The target is a thioredoxin from Clupeocephala, a group of bony fishes, and belongs to a family of small proteins that reduce disulfide bonds. Its binding site spans a short, alanine-rich helix and the neighboring loops, which supply acidic side chains and a tryptophan.

Target sequence: MIIVIEDKASFESNLKNAGNRLVVVDFTATWCGPCQIIAPFFKALSENPDNKNVVFLKVDVDEAADVAALCGISCMPTFYFYKAGQKINEFAGSNKEKLEQFIINLR

Starting binder, a 90-residue miniprotein: SNDQKVAAVMKKLLAEFRKELKEKIKNANDDEAAEIYKALRKKYKKKFEDFVNSKGYDKTGKLRARKKEFMQEFSRKFFEIYLKLMKEKQ

Modelled complex:
Amino acid sequence: MIIVIEDKASFESNLKNAGNRLVVVDFTATWCGPCQIIAPFFKALSENPDNKNVVFLKVDVDEAADVAALCGISCMPTFYFYKAGQKINEFAGSNKEKLEQFIINLR
Amino acid sequence: SNDQKVAAVMKKLLAEFRKELKEKIKNANDDEAAEIYKALRKKYKKKFEDFVNSKGYDKTGKLRARKKEFMQEFSRKFFEIYLKLMKEKQ
Repeated sequence: MIIVIEDKASFESNLKNAGNRLVVVDFTATWCGPCQIIAPFFKALSENPDNKNVVFLKVDVDEAADVAALCGISCMPTFYFYKAGQKINEFAGSNKEKLEQFIINLR
Repeated sequence: SNDQKVAAVMKKLLAEFRKELKEKIKNANDDEAAEIYKALRKKYKKKFEDFVNSKGYDKTGKLRARKKEFMQEFSRKFFEIYLKLMKEKQ
């Protein structure tokens, strides 16, 4: 299940409430072609039973512009990985294999 | 051509958007700046879309695909302007 983030307060709350669970953040935009191509794969990962304890967040940079500015997002898609409220990894680009491998390694 | 007219209006509206956004966020905190951005994005997106529709780009599949390209480029440039102004503000 994907949680849609609408503002900075919701973003911070979801990071805190996840505790020690891996949090994966998809920074995306409706006008970003590569973002739209990888979006179904991100959704499929969020519905995979192996990832039942992984929290999946979606940040649309236009709808949650404060979060995009807070994180300094300048290219998309960008994926951030958090545990215990701290960013532990990140990468940019629509690399499905890398996204899946990071989740497997970090969950 | 209509494509050239749309490109010219896009450039004009982006310049107006940037000027208005820069002035309105001058003394805004980050939360206020994000809300101003969202409001101005809606305003200028509507202005541009109305112009694009007035040129018939909403009529047929091929023209609608071209409209989608214009609207996506316009939207991407909104975000690029916002990020640049937020960096300059710091």

The binder's second helix lies against target Asp62, Glu63, Ala65 and Asp66, while its third runs from target Trp31 toward Ala69 and Ser74. All structures and binding outcomes here are computer predictions, not measurements. Each step mutates the current lead, the best binder so far.

The first step, Ala34→Val/Phe79→Gly, is predicted to disfavor complex formation strongly. In the starting binder, Ala34 on the second helix rests against target Ala65 and Asp66, and Phe79 on the third touches target Trp31, Val61, Ala68 and Met76. The variant cannot be placed reliably on the target. Valine may crowd a close contact and glycine removes a broad nonpolar surface, so either could be responsible.

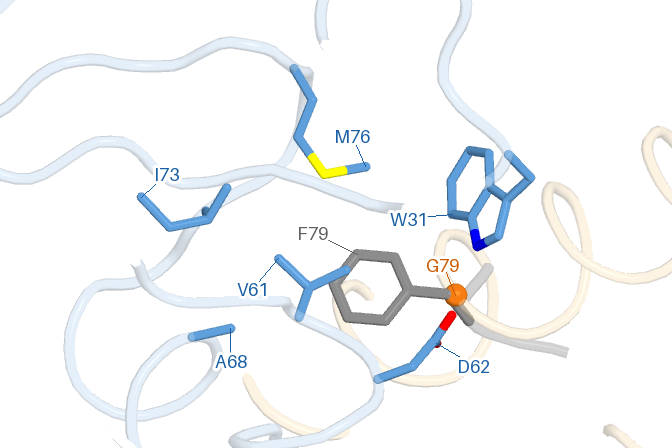
Phe79→Gly near target Trp31, Val61, Ala68 and Met76, with the old side chain gray, the new residue orange and target residues blue. Dashes in these pictures mark polar contacts in a single prediction; the text follows the consensus of the predictions, so the two can differ.

The expected effect of Arg41→His/Leu83→Arg on affinity is negligible. On the second helix, His41 still touches target Asp62 but lacks the arginine's salt bridge to Glu63. On the third, Arg83 replaces packing against target Ser74 with a hydrogen bond to its backbone. Binder Phe79 also slips off target Ala68 and Met76, so gains and losses may be cancelling.

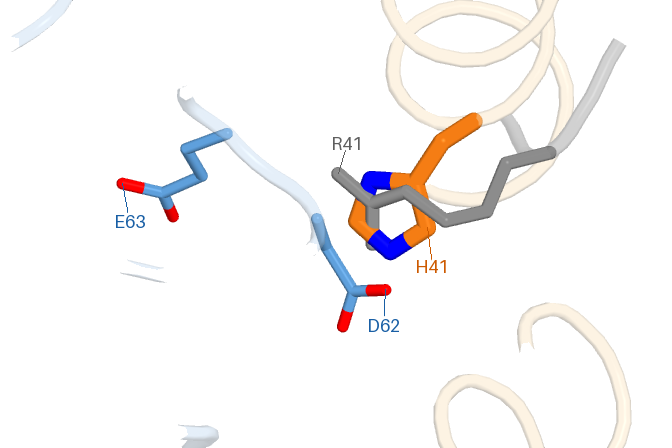
Arg41→His beside target Asp62 and Glu63.

If the binder is given Ala34→Asn/Ser75→Met, it is expected to bind the target far worse. Both original residues are small, with Ala34 against the target helix and Ser75 against target Trp31. Their larger replacements leave no dependable model of the complex, which suggests crowding at one or both sites.

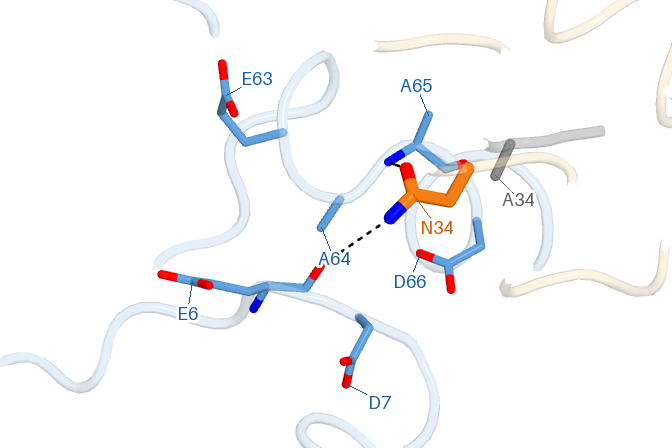
Ala34→Asn near target Glu63, Ala65 and Asp66.

What Arg76→Thr produces is weaker predicted binding. Either side chain touches target Trp31 from the third helix, but with threonine, binder Phe79 loses that tryptophan and binder Tyr82 loses its hydrogen bond to the backbone of target Ala65. A short, β-branched residue may seat this helix less well.

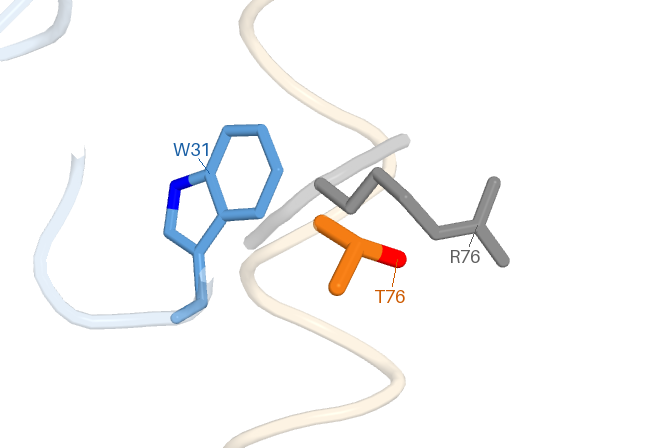
Arg76→Thr beside target Trp31.

After Ala34→Met, the binder is predicted to bind much more loosely. Alanine's fit against target Ala65 and Asp66 gives way to an uncertain arrangement of the two proteins. This mutation acts alone, and it implies that the helices approach closely enough to admit a methyl group but not a long side chain.

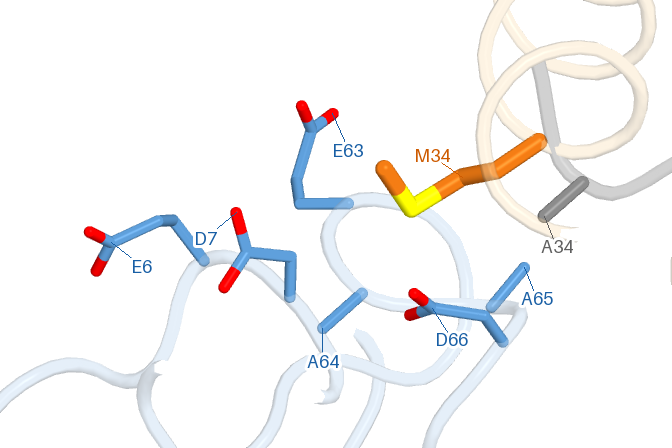
Ala34→Met near target Glu63, Ala65 and Asp66.

The Asp30→Ile variant's modelled engagement with the target intensifies greatly. Asp30, early in the second helix, has no steady partner, whereas isoleucine lies against target Asp66, Ala69 and Leu70. Binder Met86 also reaches target Ala69, although binder Asp31 loses its salt bridge to target Lys8. The gain plausibly comes from covering nonpolar surface while removing a negative charge near an acidic residue. This variant becomes the current lead.

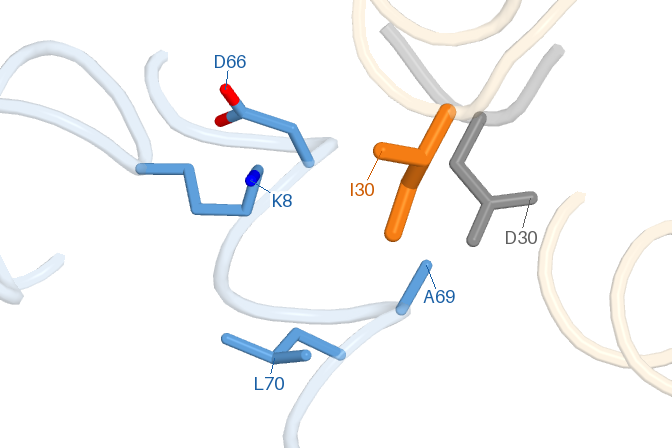
Asp30→Ile among target Lys8, Asp66, Ala69 and Leu70.

Tyr37→Arg is predicted to disfavor complex formation. Tyrosine, on the second helix, hydrogen-bonds to target Asp62 and covers Ala65. Arginine forms a salt bridge with that aspartate and a hydrogen bond to the backbone of target Val61, but the alanine contact disappears, and binder Ile30 leaves target Asp66 and Leu70. The added polar interactions apparently do not repay the lost packing.

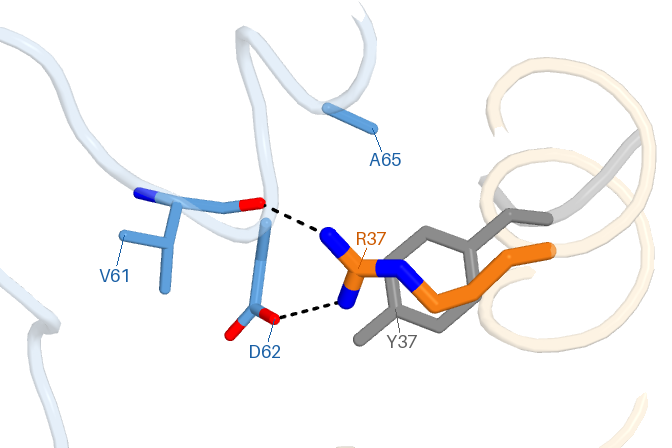
Tyr37→Arg beside target Val61, Asp62 and Ala65.

From Asp31→Leu, no real effect on affinity is expected. The binder's aspartate sits near the like charge of target Asp66. Leucine removes that repulsion but only grazes the same residue, suggesting that this position is too peripheral for a hydrophobic group to bury much surface. The current lead keeps Asp31.

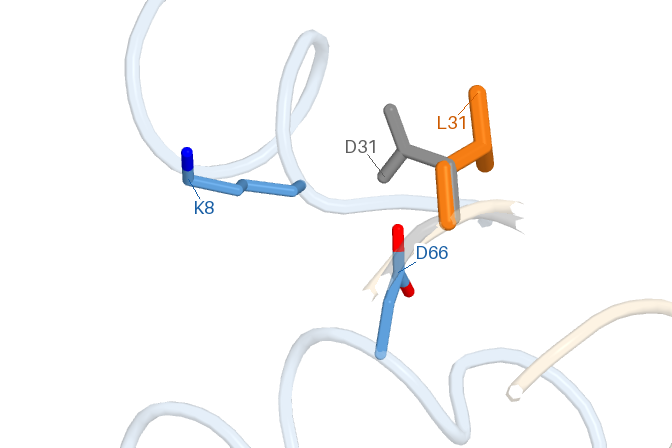
Asp31→Leu near target Lys8 and Asp66.

Given Gln72→Phe/Leu83→Gln, the binder is predicted to bind the target about as well. Phe72, on the third helix, touches target Trp31 as glutamine does. Leu83 rests on target Gly72 and Ser74 in the current lead, while Gln83 merely brushes target Ile73 and Ser74. Either both mutations matter little or their effects offset each other.

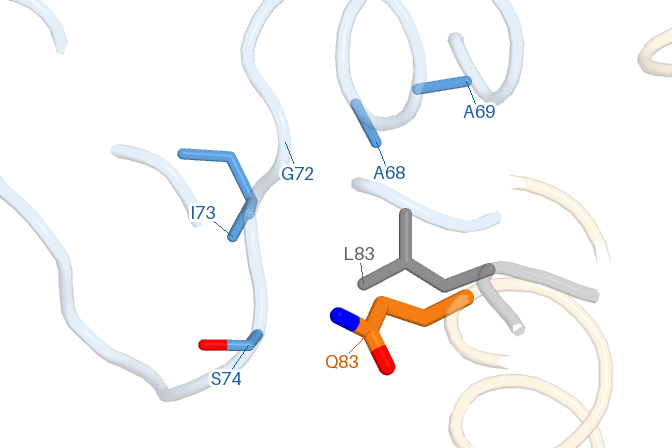
Leu83→Gln near target Gly72, Ile73 and Ser74.

What Arg76→Lys/Phe79→Glu produces is much weaker modelled binding. Lys76 maintains contact with target Trp31. Glu79 still reaches target Trp31 and Val61 but gives up Ala68 and Met76. A carboxylate is costly to strip of water in such nonpolar surroundings, which makes it the more plausible cause, though the lysine may contribute.

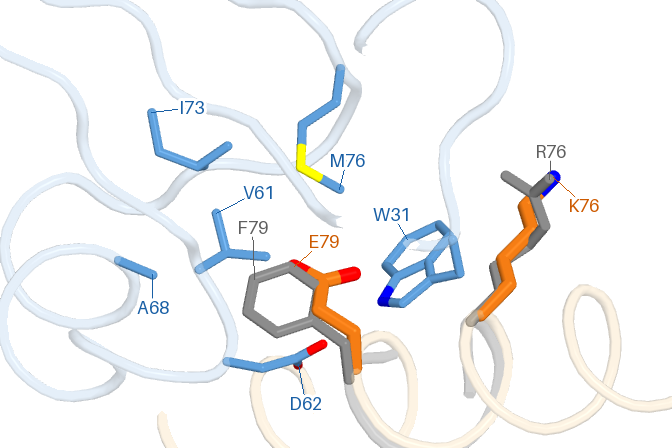
Arg76→Lys/Phe79→Glu with target Trp31, Val61, Ala68 and Met76.

After Arg41→His alone, the binder is expected to bind more loosely. In the current lead, Arg41 both touches target Asp62 and forms a salt bridge with it. Histidine, shorter and mostly uncharged, retains only the touch. The same mutation is tolerated alongside Leu83→Arg in the starting binder, perhaps because that partner compensates or because the arginine pairs differently there.

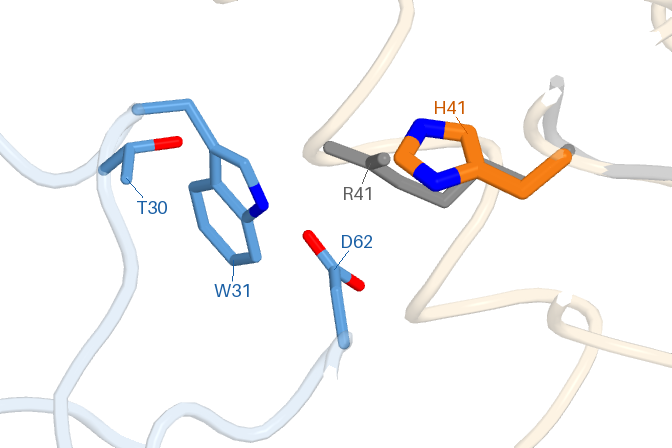
Arg41→His near target Thr30, Trp31 and Asp62.

The Arg76→Ile variant's computed engagement with the target fades. Both residues lie against target Trp31, and the contacts do not explain the loss. Isoleucine shares threonine's β-branching, however, so a long, flexible side chain may better suit this helical position.

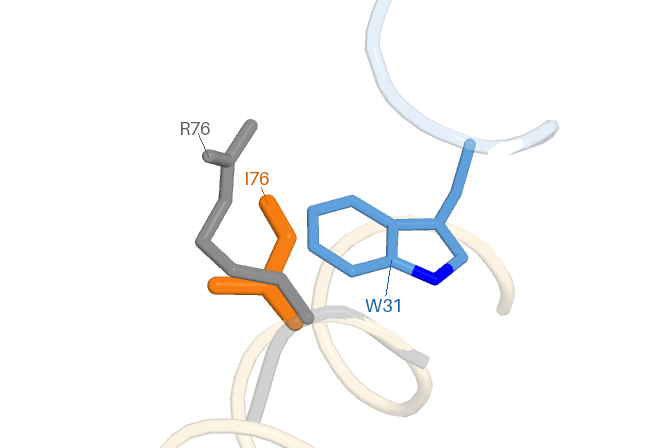
Arg76→Ile beside target Trp31.

Ala34→Tyr/Phe79→Val is predicted to disfavor complex formation severely, and no trustworthy bound arrangement emerges. Tyrosine puts a ring where alanine meets target Ala65 and Asp66, while valine is probably too short to span the patch from target Trp31 to Met76. Their separate costs cannot be told apart.

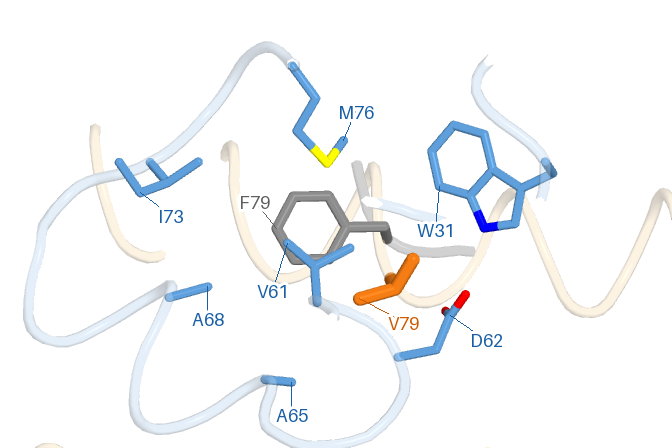
Phe79→Val among target Trp31, Val61, Ala68 and Met76.

For Ile30→Leu, essentially no change in affinity is expected. Leucine keeps the contacts with target Asp66 and Leu70 and drops the one with Ala69. A nonpolar side chain of equal size seems to serve despite its different shape. Isoleucine stays in the current lead.

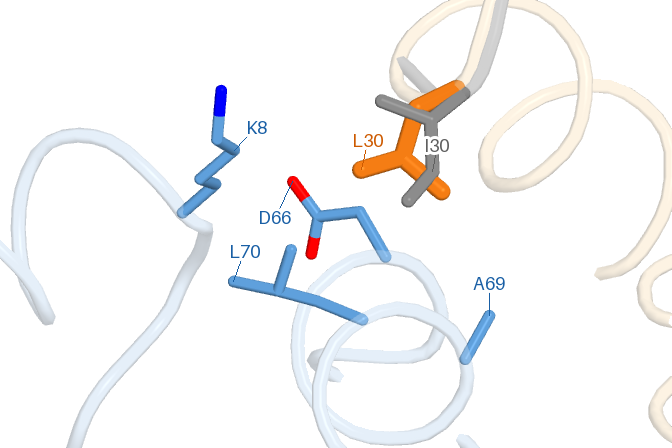
Ile30→Leu among target Lys8, Asp66, Ala69 and Leu70.

If the binder receives Ile30→Val/Met86→Glu, it is predicted to bind far worse. Valine, one carbon smaller, holds target Asp66 but no longer reaches Ala69 or Leu70. On the third helix, Glu86 loses methionine's contact with target Ala69 and finds no stable substitute. Together the mutations uncover the nonpolar end of the target helix, which may explain the size of the loss.

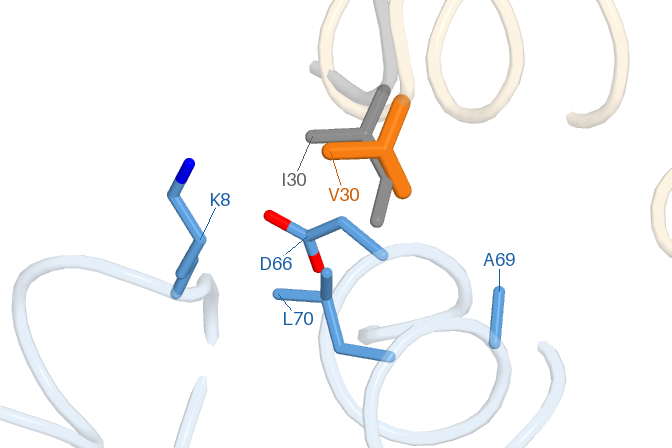
Ile30→Val near target Lys8, Asp66, Ala69 and Leu70.

What Ala34→Ile/Leu83→Val produces is far weaker computed binding. Ile34 still meets target Ala65 and Asp66, but binder Ile30 loses target Asp66, Ala69 and Leu70, as though the added bulk props the helices apart. Val83 keeps target Ser74 and loses Gly72, so it may share the blame.

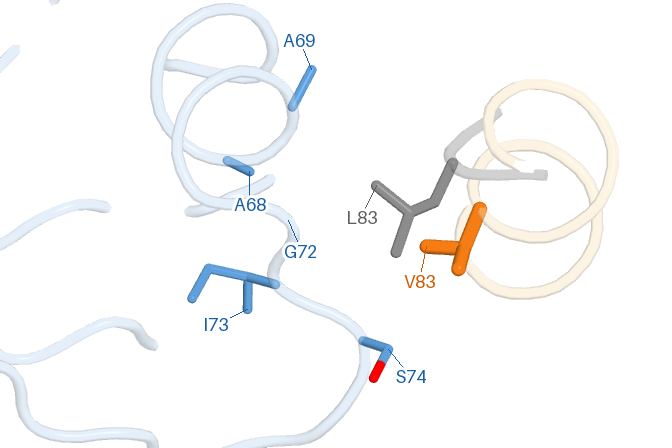
Leu83→Val near target Gly72, Ile73 and Ser74.

After Gln72→Asn/Leu83→Met, the binder is predicted to bind more tightly. Asn72 preserves the contact with target Trp31. Where leucine touches target Gly72 and Ser74, methionine lies across Ala68, Ala69, Gly72 and Ile73. Its flexible chain may fit better where the target helix turns into a loop, although neither mutation is tested alone. Both join Ile30 in the current lead.

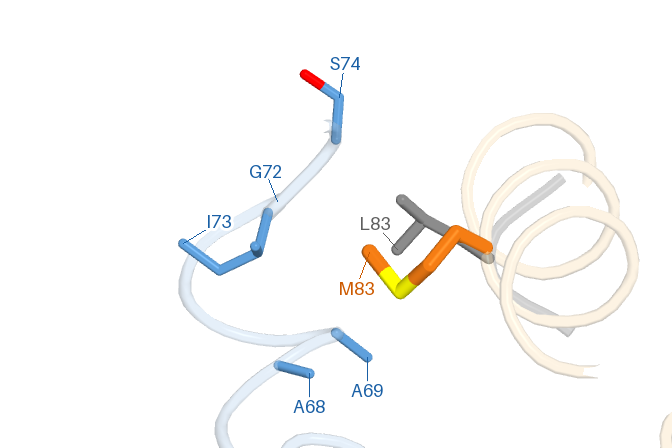
Leu83→Met among target Ala68, Ala69, Gly72, Ile73 and Ser74.

The Ile30→Leu/Lys59→Arg variant's engagement with the target is expected to remain steady. Ile30 now touches target Lys8, Asp66, Ala69 and Leu70, and leucine again keeps Asp66 and Leu70, which appears to suffice. Binder position 59 lies in a loop and makes no lasting target contact with either side chain. Neither mutation is carried forward.

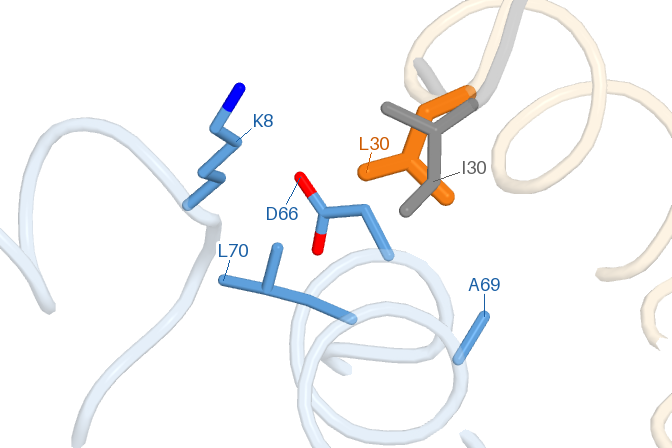
Ile30→Leu beside target Lys8, Asp66, Ala69 and Leu70.

The best design overall carries Asp30→Ile/Gln72→Asn/Leu83→Met. Its interface is modelled with confidence, and it is predicted to bind far better than the starting binder.

Final sequence: SNDQKVAAVMKKLLAEFRKELKEKIKNANIDEAAEIYKALRKKYKKKFEDFVNSKGYDKTGKLRARKKEFMNEFSRKFFEIYMKLMKEKQ

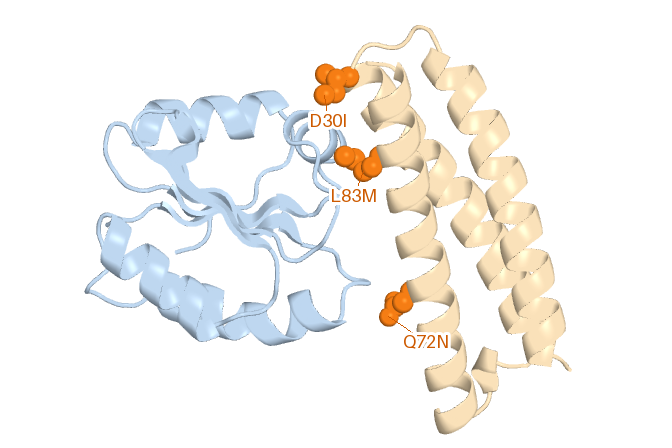
The final complex, with the target pale blue, the binder pale orange and the side chains of Asp30→Ile/Gln72→Asn/Leu83→Met as orange spheres.

Against this thioredoxin, the predictions favor close nonpolar coverage of the target helix from Ala65 to Leu70. Binder position 30 does best with isoleucine or leucine, and position 34 with alanine, since every variant that enlarges it fares far worse. From the binder's third helix, Tyr82, Met83 and Met86 converge on target Ala69, and Phe79 spans target Trp31, Val61, Ala68 and Met76. The support for Phe79, Met83 and Met86 comes from their contacts and from paired mutations only.

Around this core, the predictions prefer binder Tyr37 for its combination of packing and hydrogen bonding, Arg41 opposite the target's acidic loop, and Arg76 against target Trp31. Binder positions 31, 59 and 72 appear more permissive. The changes to avoid in the binder are bulk at 34, β-branching at 76, small or charged residues at 79, acidic residues at 30 and probably 86, and salt bridges gained at the expense of packing.